Client: This site on a histidine phosphatase family protein from Propioniciclava mixes aromatic, aliphatic and charged side chains, mostly on loops. How can a 67-residue minibinder cover the oily parts while satisfying the polar ones?

The target is: MSSSPRFTFVRHGQCVANAQGRVVGQLDSPLTTLGYTQAEGAAVRLAGRRDLTAVITSDLQRAHATARIIAGVLDLPLFVEPGLREQHFGSMQGELFGDLTASSPGREHINEVRWGGGESVADVYARVLDTFVRIEAAHPGPVVLVTHGHVIQIGMSLLRGHGARDIEWFDLPNGGIVNAPPPVPAT

The starting binder is: NDAIEMLAQLFFFWRGLKDFERNVRDDIDADDDDDDDDDEREEQLRILRRQRRQLRARIDRFIRYLD

In silico complex, binder last:
């Protein structure tokens, strides 16, 4: 079997809300000038990948704009997949991270709590699993997925064989690239 | 349960501030001008680092309280 990663994840370039220190979620924040530079940098880093067959993106404009640059440089078709949207943070969206106060809605596992009345981590995990199944069915070769911080972190944990309660969080800069792991052996 | 949820929200805020700190640093690194905007970004970075340290200290104290 080929050693090429099935998915290559790209976090969108910096958006205006990122630069302001705001919770973004599914707010449709545009790229900054630096965000476009980061998207170009990601495209350059991927330019040698002749194995890639398509670029698939979240429909949020920061991801879509990043994906257009990558698809243009790689000369690949671009597809839109709303299942790649960032976690919806409900009423927290648009708030400054520095101004947030904690509130607890109940007795559930932390990853099952819906932030601001939006999505929980478990909700995103289920959505991402369904989204990956659809992408694999529609795109038989290796693809670039242009998406968001939590989607990549949750998706990587999913692909490593972790459940929704066992997410491994890691640092991922804007324009960062992460390759999917090899398939987890059955045990 | 409410305490575990509080910790998780505090860690989420802490990760968000860490990401914001990186964004400010990236803005400084991308700007090759010697203007006042860089001085303001450096001050912002100092403020963010202090906020993140204070939040981490609060998280650590909260963890010790629960143990």
């Amino acid at each position: 079997m080929s050693s090429s990663p099935r998915f290559t994840f790209v976090r969108h370039g910096q958006c205006v809300a990122n630069a302001q220190g705001r919770v973004v979620g599914q707010l449709d924040s545009p790229l900054t000038t630096l965000g476009y530079t980061q998207a170009e940098g990601a495209a350059v880093r991927l330019a040698g990948r002749r194995d890639l067959t398509a670029v698939i993106t979240s429909d949020l404009q920061r991801a879509h704009a990043t994906a257009r640059i990558i698809a243009g440089v790689l000369d690949l078709p671009l597809f839109v997949e709303p299942g790649l949207r960032e976690q919806h943070f409900g009423s927290m969206q648009g708030e400054l991270f520095g101004d947030l106060t904690a509130s607890s809605p109940g007795r559930e596992h932390i990853n099952e709590v819906r932030w601001g009345g939006g999505e929980s981590v478990a909700d995103v995990y289920a959505r991402v699993l369904d989204t990956f199944v659809r992408i694999e069915a529609a795109h038989p070769g290796p693809v670039v997925l242009v998406t968001h911080g939590h989607v990549i972190q949750i998706g990587m944990s999913l692909l490593r064989g972790h459940g929704a309660r066992d997410i491994e969080w890691f640092d991922l800069p804007n324009g960062g690239i992460v390759n999917a792991p090899p398939p987890v052996p059955a045990t | 349960n409410d305490a575990i949820e509080m910790l998780a929200q505090l860690f989420f805020f802490w990760r968000g501030l860490k990401d914001f700190e990186r964004n400010v640093r990236d803005d400084i690194d991308a700007d090759d001008d010697d203007d006042d905007d860089d001085d303001e970004r450096e001050e912002q970075l100092r403020i963010l680092r202090r906020q993140r340290r204070q939040l981490r200290a609060r998280i650590d104290r909260f963890i010790r309280y629960l143990d």

Consultant: Take each variant against the running best, initially the starting binder. All structures and binding outcomes here are computed predictions, not laboratory measurements.

Client: Binder Arg22 pairs with target Asp171 and rests on Pro173, but lies near the like-charged Arg11. Will R22F let the binder engage more strongly?

Consultant: No, less strongly in the prediction, with no reliable placement on the target. Losing the salt bridge may cost more than relieving the repulsion gains.

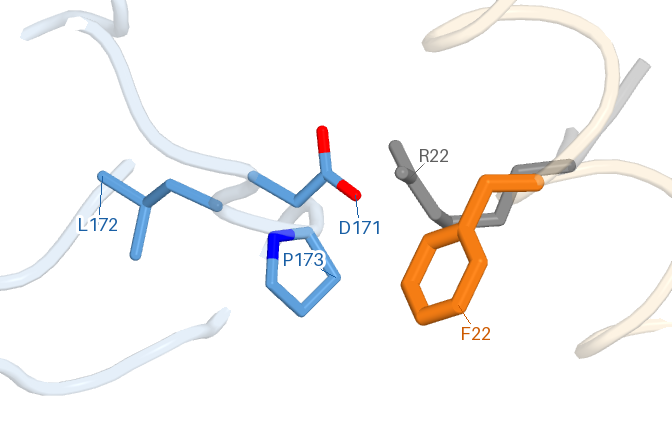
R22F beside target Asp171, Leu172 and Pro173, with the old side chain gray, the new one orange and target residues blue. Throughout, dashed lines are the polar contacts of just the one model drawn; some don't hold up in repeat predictions, and the text doesn't count them.

Client: Binder Arg15 lies against target Trp169, and binder Asp19 pairs with target Arg11. Is R15Q with D19T predicted to strengthen or weaken binding?

Consultant: Predicted to weaken it, leaving the pose uncertain. Both an arginine against an aromatic ring and a salt bridge are given up, and either could matter.

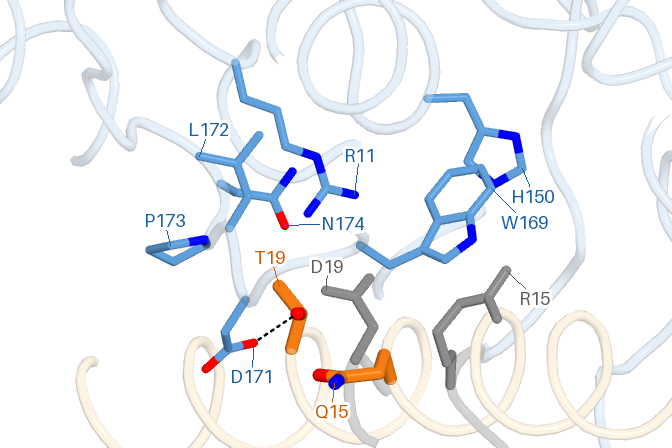
R15Q and D19T near target Arg11, Trp169 and Asp171.

Client: Binder Asn1 grazes target Gly106 and Arg107, while binder Lys18 pairs with target Asp171. After N1E and K18R, does predicted binding go down?

Consultant: Yes, it goes down, and no dependable pose emerges. Arginine keeps lysine's charge, so the old contacts offer no clear explanation.

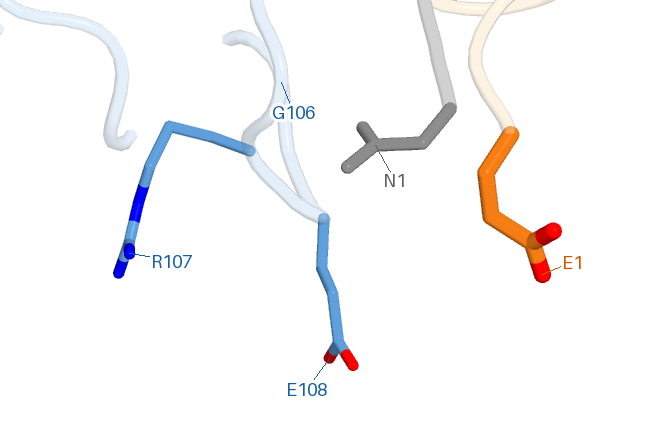
N1E near target Gly106, Arg107 and Glu108.

Client: Binder Phe12 sits among target Phe89, Met92, Phe97, Trp115 and His150, and binder Phe20 covers target Gln20 and Gly21. Will F12V with F20S give a stronger hold?

Consultant: No, a weaker one is predicted, without a settled pose. Shrinking both rings probably leaves too little buried surface, though their shares cannot be separated.

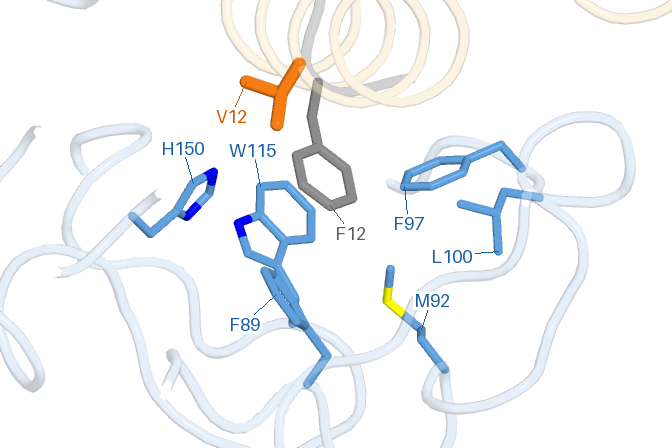
F12V among target Phe89, Met92, Phe97, Leu100, Trp115 and His150.

Client: Binder Gln9 touches target Ala102, Ser103 and Trp115, hydrogen bonding to the Ser103 backbone. Should Q9L strengthen or weaken binding?

Consultant: It is predicted to strengthen it, and becomes the running best. Leu9 nestles against target Leu100 and Trp115, where nonpolar contact apparently outweighs the lost hydrogen bond. Binder Ile4 and Leu7 also reach target Ile110, and binder Glu5 bonds to the target's Ser104 backbone, although some contacts along that loop disappear.

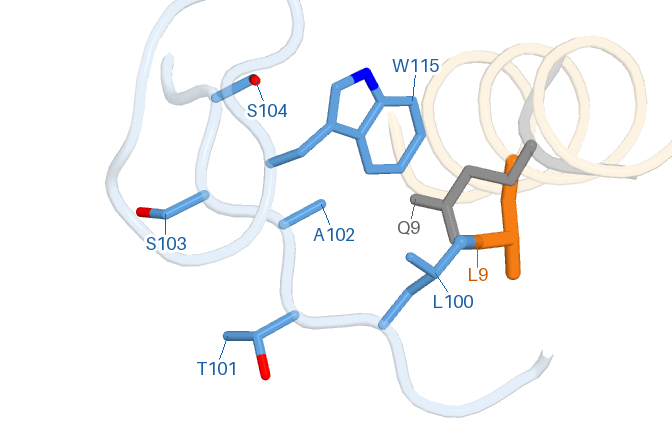
Q9L with target Leu100, Ser103 and Trp115.

Client: Binder Phe11 only brushes target Ile110, and binder Phe13 now lies on target Phe97, Gly98 and Leu100. Does predicted binding fall with F11Y and F13Q?

Consultant: No, it rises greatly, and both are carried forward. Tyr11 settles onto target Ile110, while Gln13 hydrogen bonds to the target's Phe97 backbone and still touches Leu100. Binder Leu9 adds target Thr101 and Ala102. An amide may suit exposed loop backbone better than a ring, but neither replacement can be credited alone.

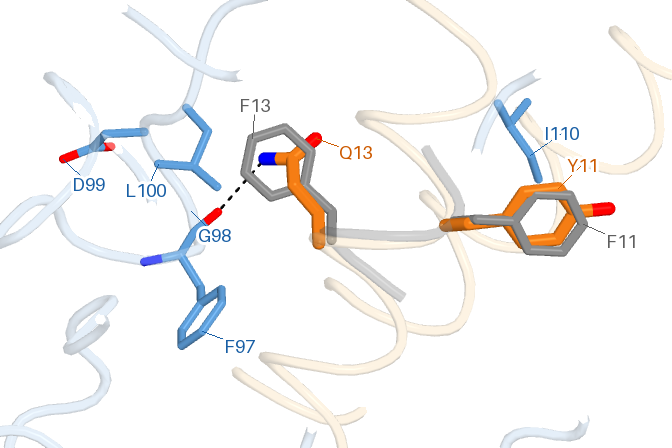
F11Y and F13Q with target Phe97, Leu100 and Ile110.

Client: Binder Leu9 touches target Leu100, Thr101, Ala102 and Trp115. Binder Phe12 meets target Val23, Phe89, Met92, Phe97, Leu100 and His150. Will L9A with F12L engage more strongly?

Consultant: No, about as strongly by prediction, so the running best stays. Ala9 keeps only target Trp115, Leu12 meets Phe89, Leu100 and Trp115, and binder Ile4 gains target Glu108. Leucine seems large and oily enough for this pocket.

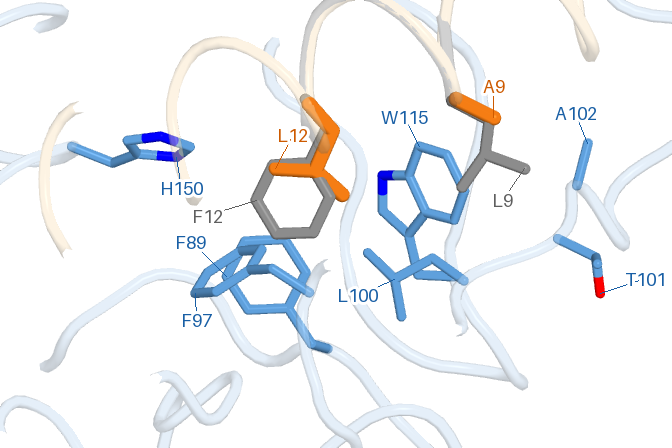
L9A and F12L near target Phe89, Leu100 and Trp115.

Client: Binder Leu7 rests on target Ile110, and binder Gln13 holds the target's Phe97 backbone and touches Leu100. Is L7W with Q13D expected to strengthen or weaken binding?

Consultant: Expected to weaken it greatly, with no trustworthy pose. Aspartate is shorter and cannot donate a hydrogen bond as glutamine does, while tryptophan may crowd target Ile110. Either could be responsible.

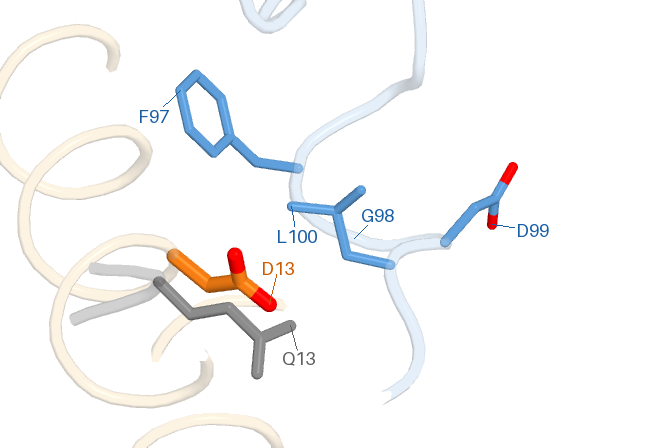
Q13D beside target Phe97, Gly98, Asp99 and Leu100.

Client: Binder Glu5 touches target Ala102 and Ser104, bonding to the latter's backbone. Binder Arg52, in the second helix, has no lasting target contact. Does predicted binding drop after E5V and R52I?

Consultant: No, it goes up, making this the running best. Val5 fits against target Ser104, Val113 and Trp115, although binder Lys18 loses its salt bridge to target Asp171. Valine plausibly suits that largely nonpolar patch. Ile52 also makes no lasting contact, but an indirect contribution remains possible.

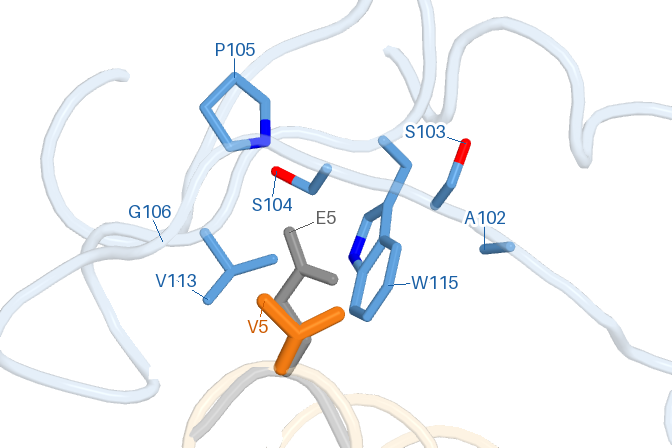
E5V with target Ser104, Val113 and Trp115.

Client: Binder Arg15 still lies on target Trp169. Binder Asn23 hydrogen bonds to target Gln14 and Asn174 and touches Asn18. Will R15V with N23K bind more strongly?

Consultant: No, far less strongly in the prediction, and the pose is unresolved. Valine may fall short of the tryptophan, and a long, charged lysine probably cannot reproduce asparagine's amide bonding.

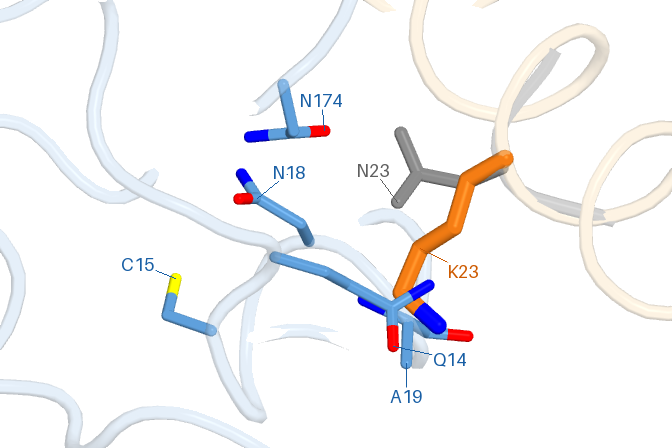
N23K, laid onto the earlier design's pose, near target Gln14, Asn18 and Asn174.

Client: Binder Phe20 covers target Gln20 and Gly21. Is F20Y predicted to strengthen or weaken binding?

Consultant: Neither; predicted binding stays about the same, and the replacement is not kept. Tyr20 covers the same residues, suggesting that the ring supplies the contact and the hydroxyl adds little.

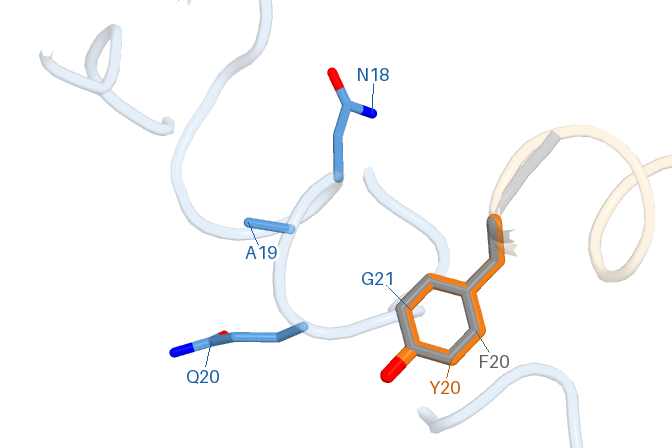
F20Y beside target Gln20 and Gly21.

Client: Binder Leu9 now touches target Met92, Leu100, Thr101 and Trp115, and binder Leu17 meets target Phe97. After L9A and L17T, does predicted binding go down?

Consultant: Yes, it goes down. Ala9 retains only target Trp115, and Thr17 makes no steady contact. Binder Val5 gains target Ala102, while binder Phe12 trades target Met92 for Trp115. Since L9A was tolerated alongside F12L, uncovering target Phe97 may be the cost, though the backgrounds differ.

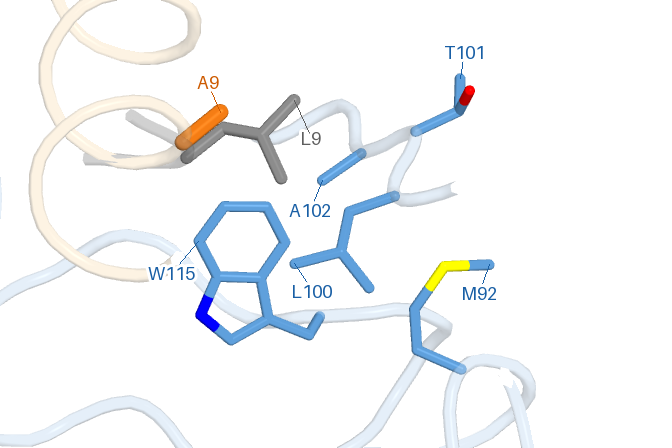
L9A near target Met92, Leu100, Thr101 and Trp115.

Client: Binder Phe12 occupies the pocket around target Phe89, and binder Phe20 covers target Gln20 and Gly21. Will F12L with F20Y engage more strongly?

Consultant: No, predicted binding is about equal, so neither is adopted. Leu12 touches target Phe89, Met92, Phe97, Leu100 and Trp115, giving up Val23 and His150, while Tyr20 keeps the old contacts. As F20Y alone changed little, position 12 appears not to require an aromatic ring.

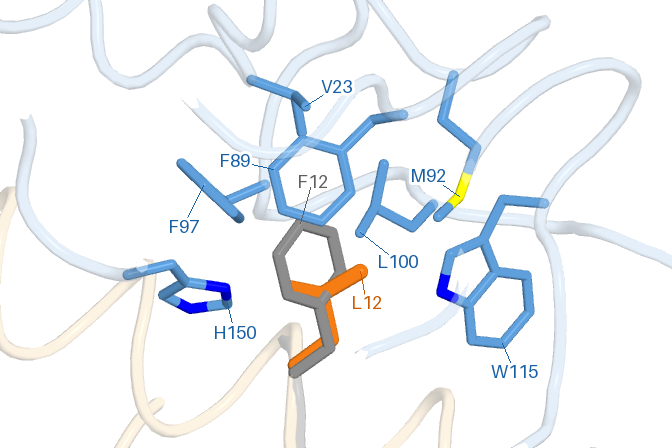
F12L among target Phe89, Met92, Phe97, Leu100 and Trp115.

Client: Binder Phe12 sits in that same pocket, and binder Ala30 touches target Leu34. Should F12H with A30L strengthen or weaken binding?

Consultant: It is predicted to weaken it greatly, with no credible pose. Polar histidine may be costly to bury in an oily pocket, or leucine may be too bulky against target Leu34.

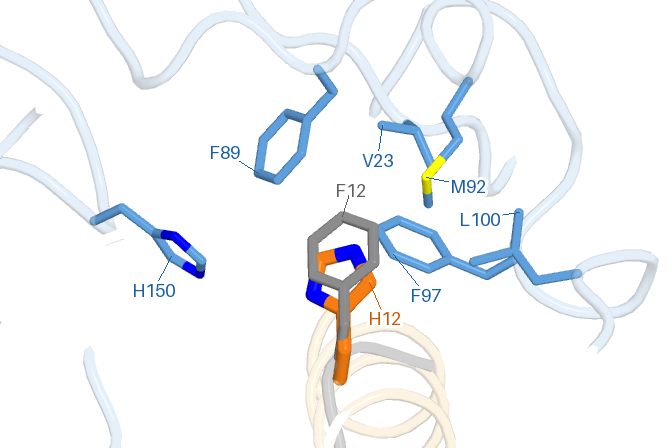
F12H among target Val23, Phe89, Met92, Phe97, Leu100 and His150.

Client: Binder Phe20 rests on target Gln20 and Gly21, and binder Asp27 hydrogen bonds to target Gln14. Does predicted binding decline with F20Y and D27N?

Consultant: No, it stays level, and the running best stands. Tyr20 keeps those contacts and Asn27 keeps the hydrogen bond, so a negative charge seems unnecessary there.

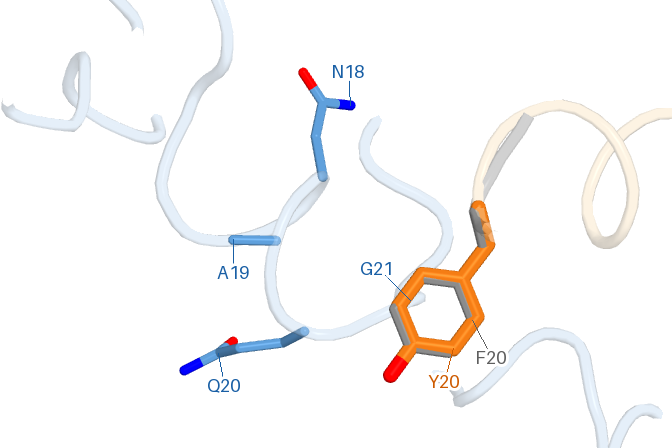
F20Y near target Asn18, Ala19, Gln20 and Gly21.

Client: Which design is best overall?

Consultant: The one carrying E5V, Q9L, F11Y, F13Q and R52I. It is predicted to bind far better than the start, with a confidently modelled interface.

Its sequence is: NDAIVMLALLYFQWRGLKDFERNVRDDIDADDDDDDDDDEREEQLRILRRQIRQLRARIDRFIRYLD

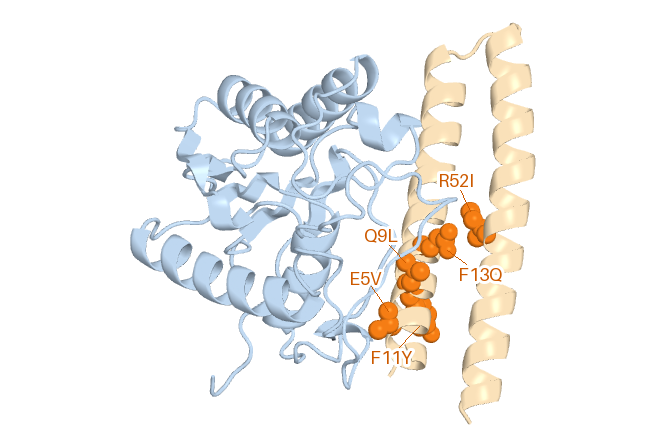
The final complex, with the target pale blue, the binder pale orange and side chains that differ from the start as orange spheres.

Client: What does this target want from a binder?

Consultant: The predictions favor a first helix with a nonpolar stretch followed by a more polar one. Binder Val5 and Leu9 cover target Trp115 and its neighbours; Ile4, Leu7, Ala8 and Tyr11 gather around target Ile110; and Leu17 meets target Phe97. Binder position 12 takes phenylalanine or leucine, and position 20 phenylalanine or tyrosine.

Among polar residues, they favor keeping binder Gln13 by the target's Phe97 backbone, Arg15 on target Trp169, Asp19 opposite target Arg11, Arg22 by target Pro173, and Asn23 between target Gln14 and Asn174. Aspartate or asparagine serves at binder position 27.

They disfavor phenylalanine at binder position 22. With less certainty, because these came in pairs, they also argue against valine or histidine at 12, aspartate at 13, smaller side chains at 15, 17 or 20, lost charge at 19, lysine at 23, added bulk at 7 or 30, and N1E with K18R.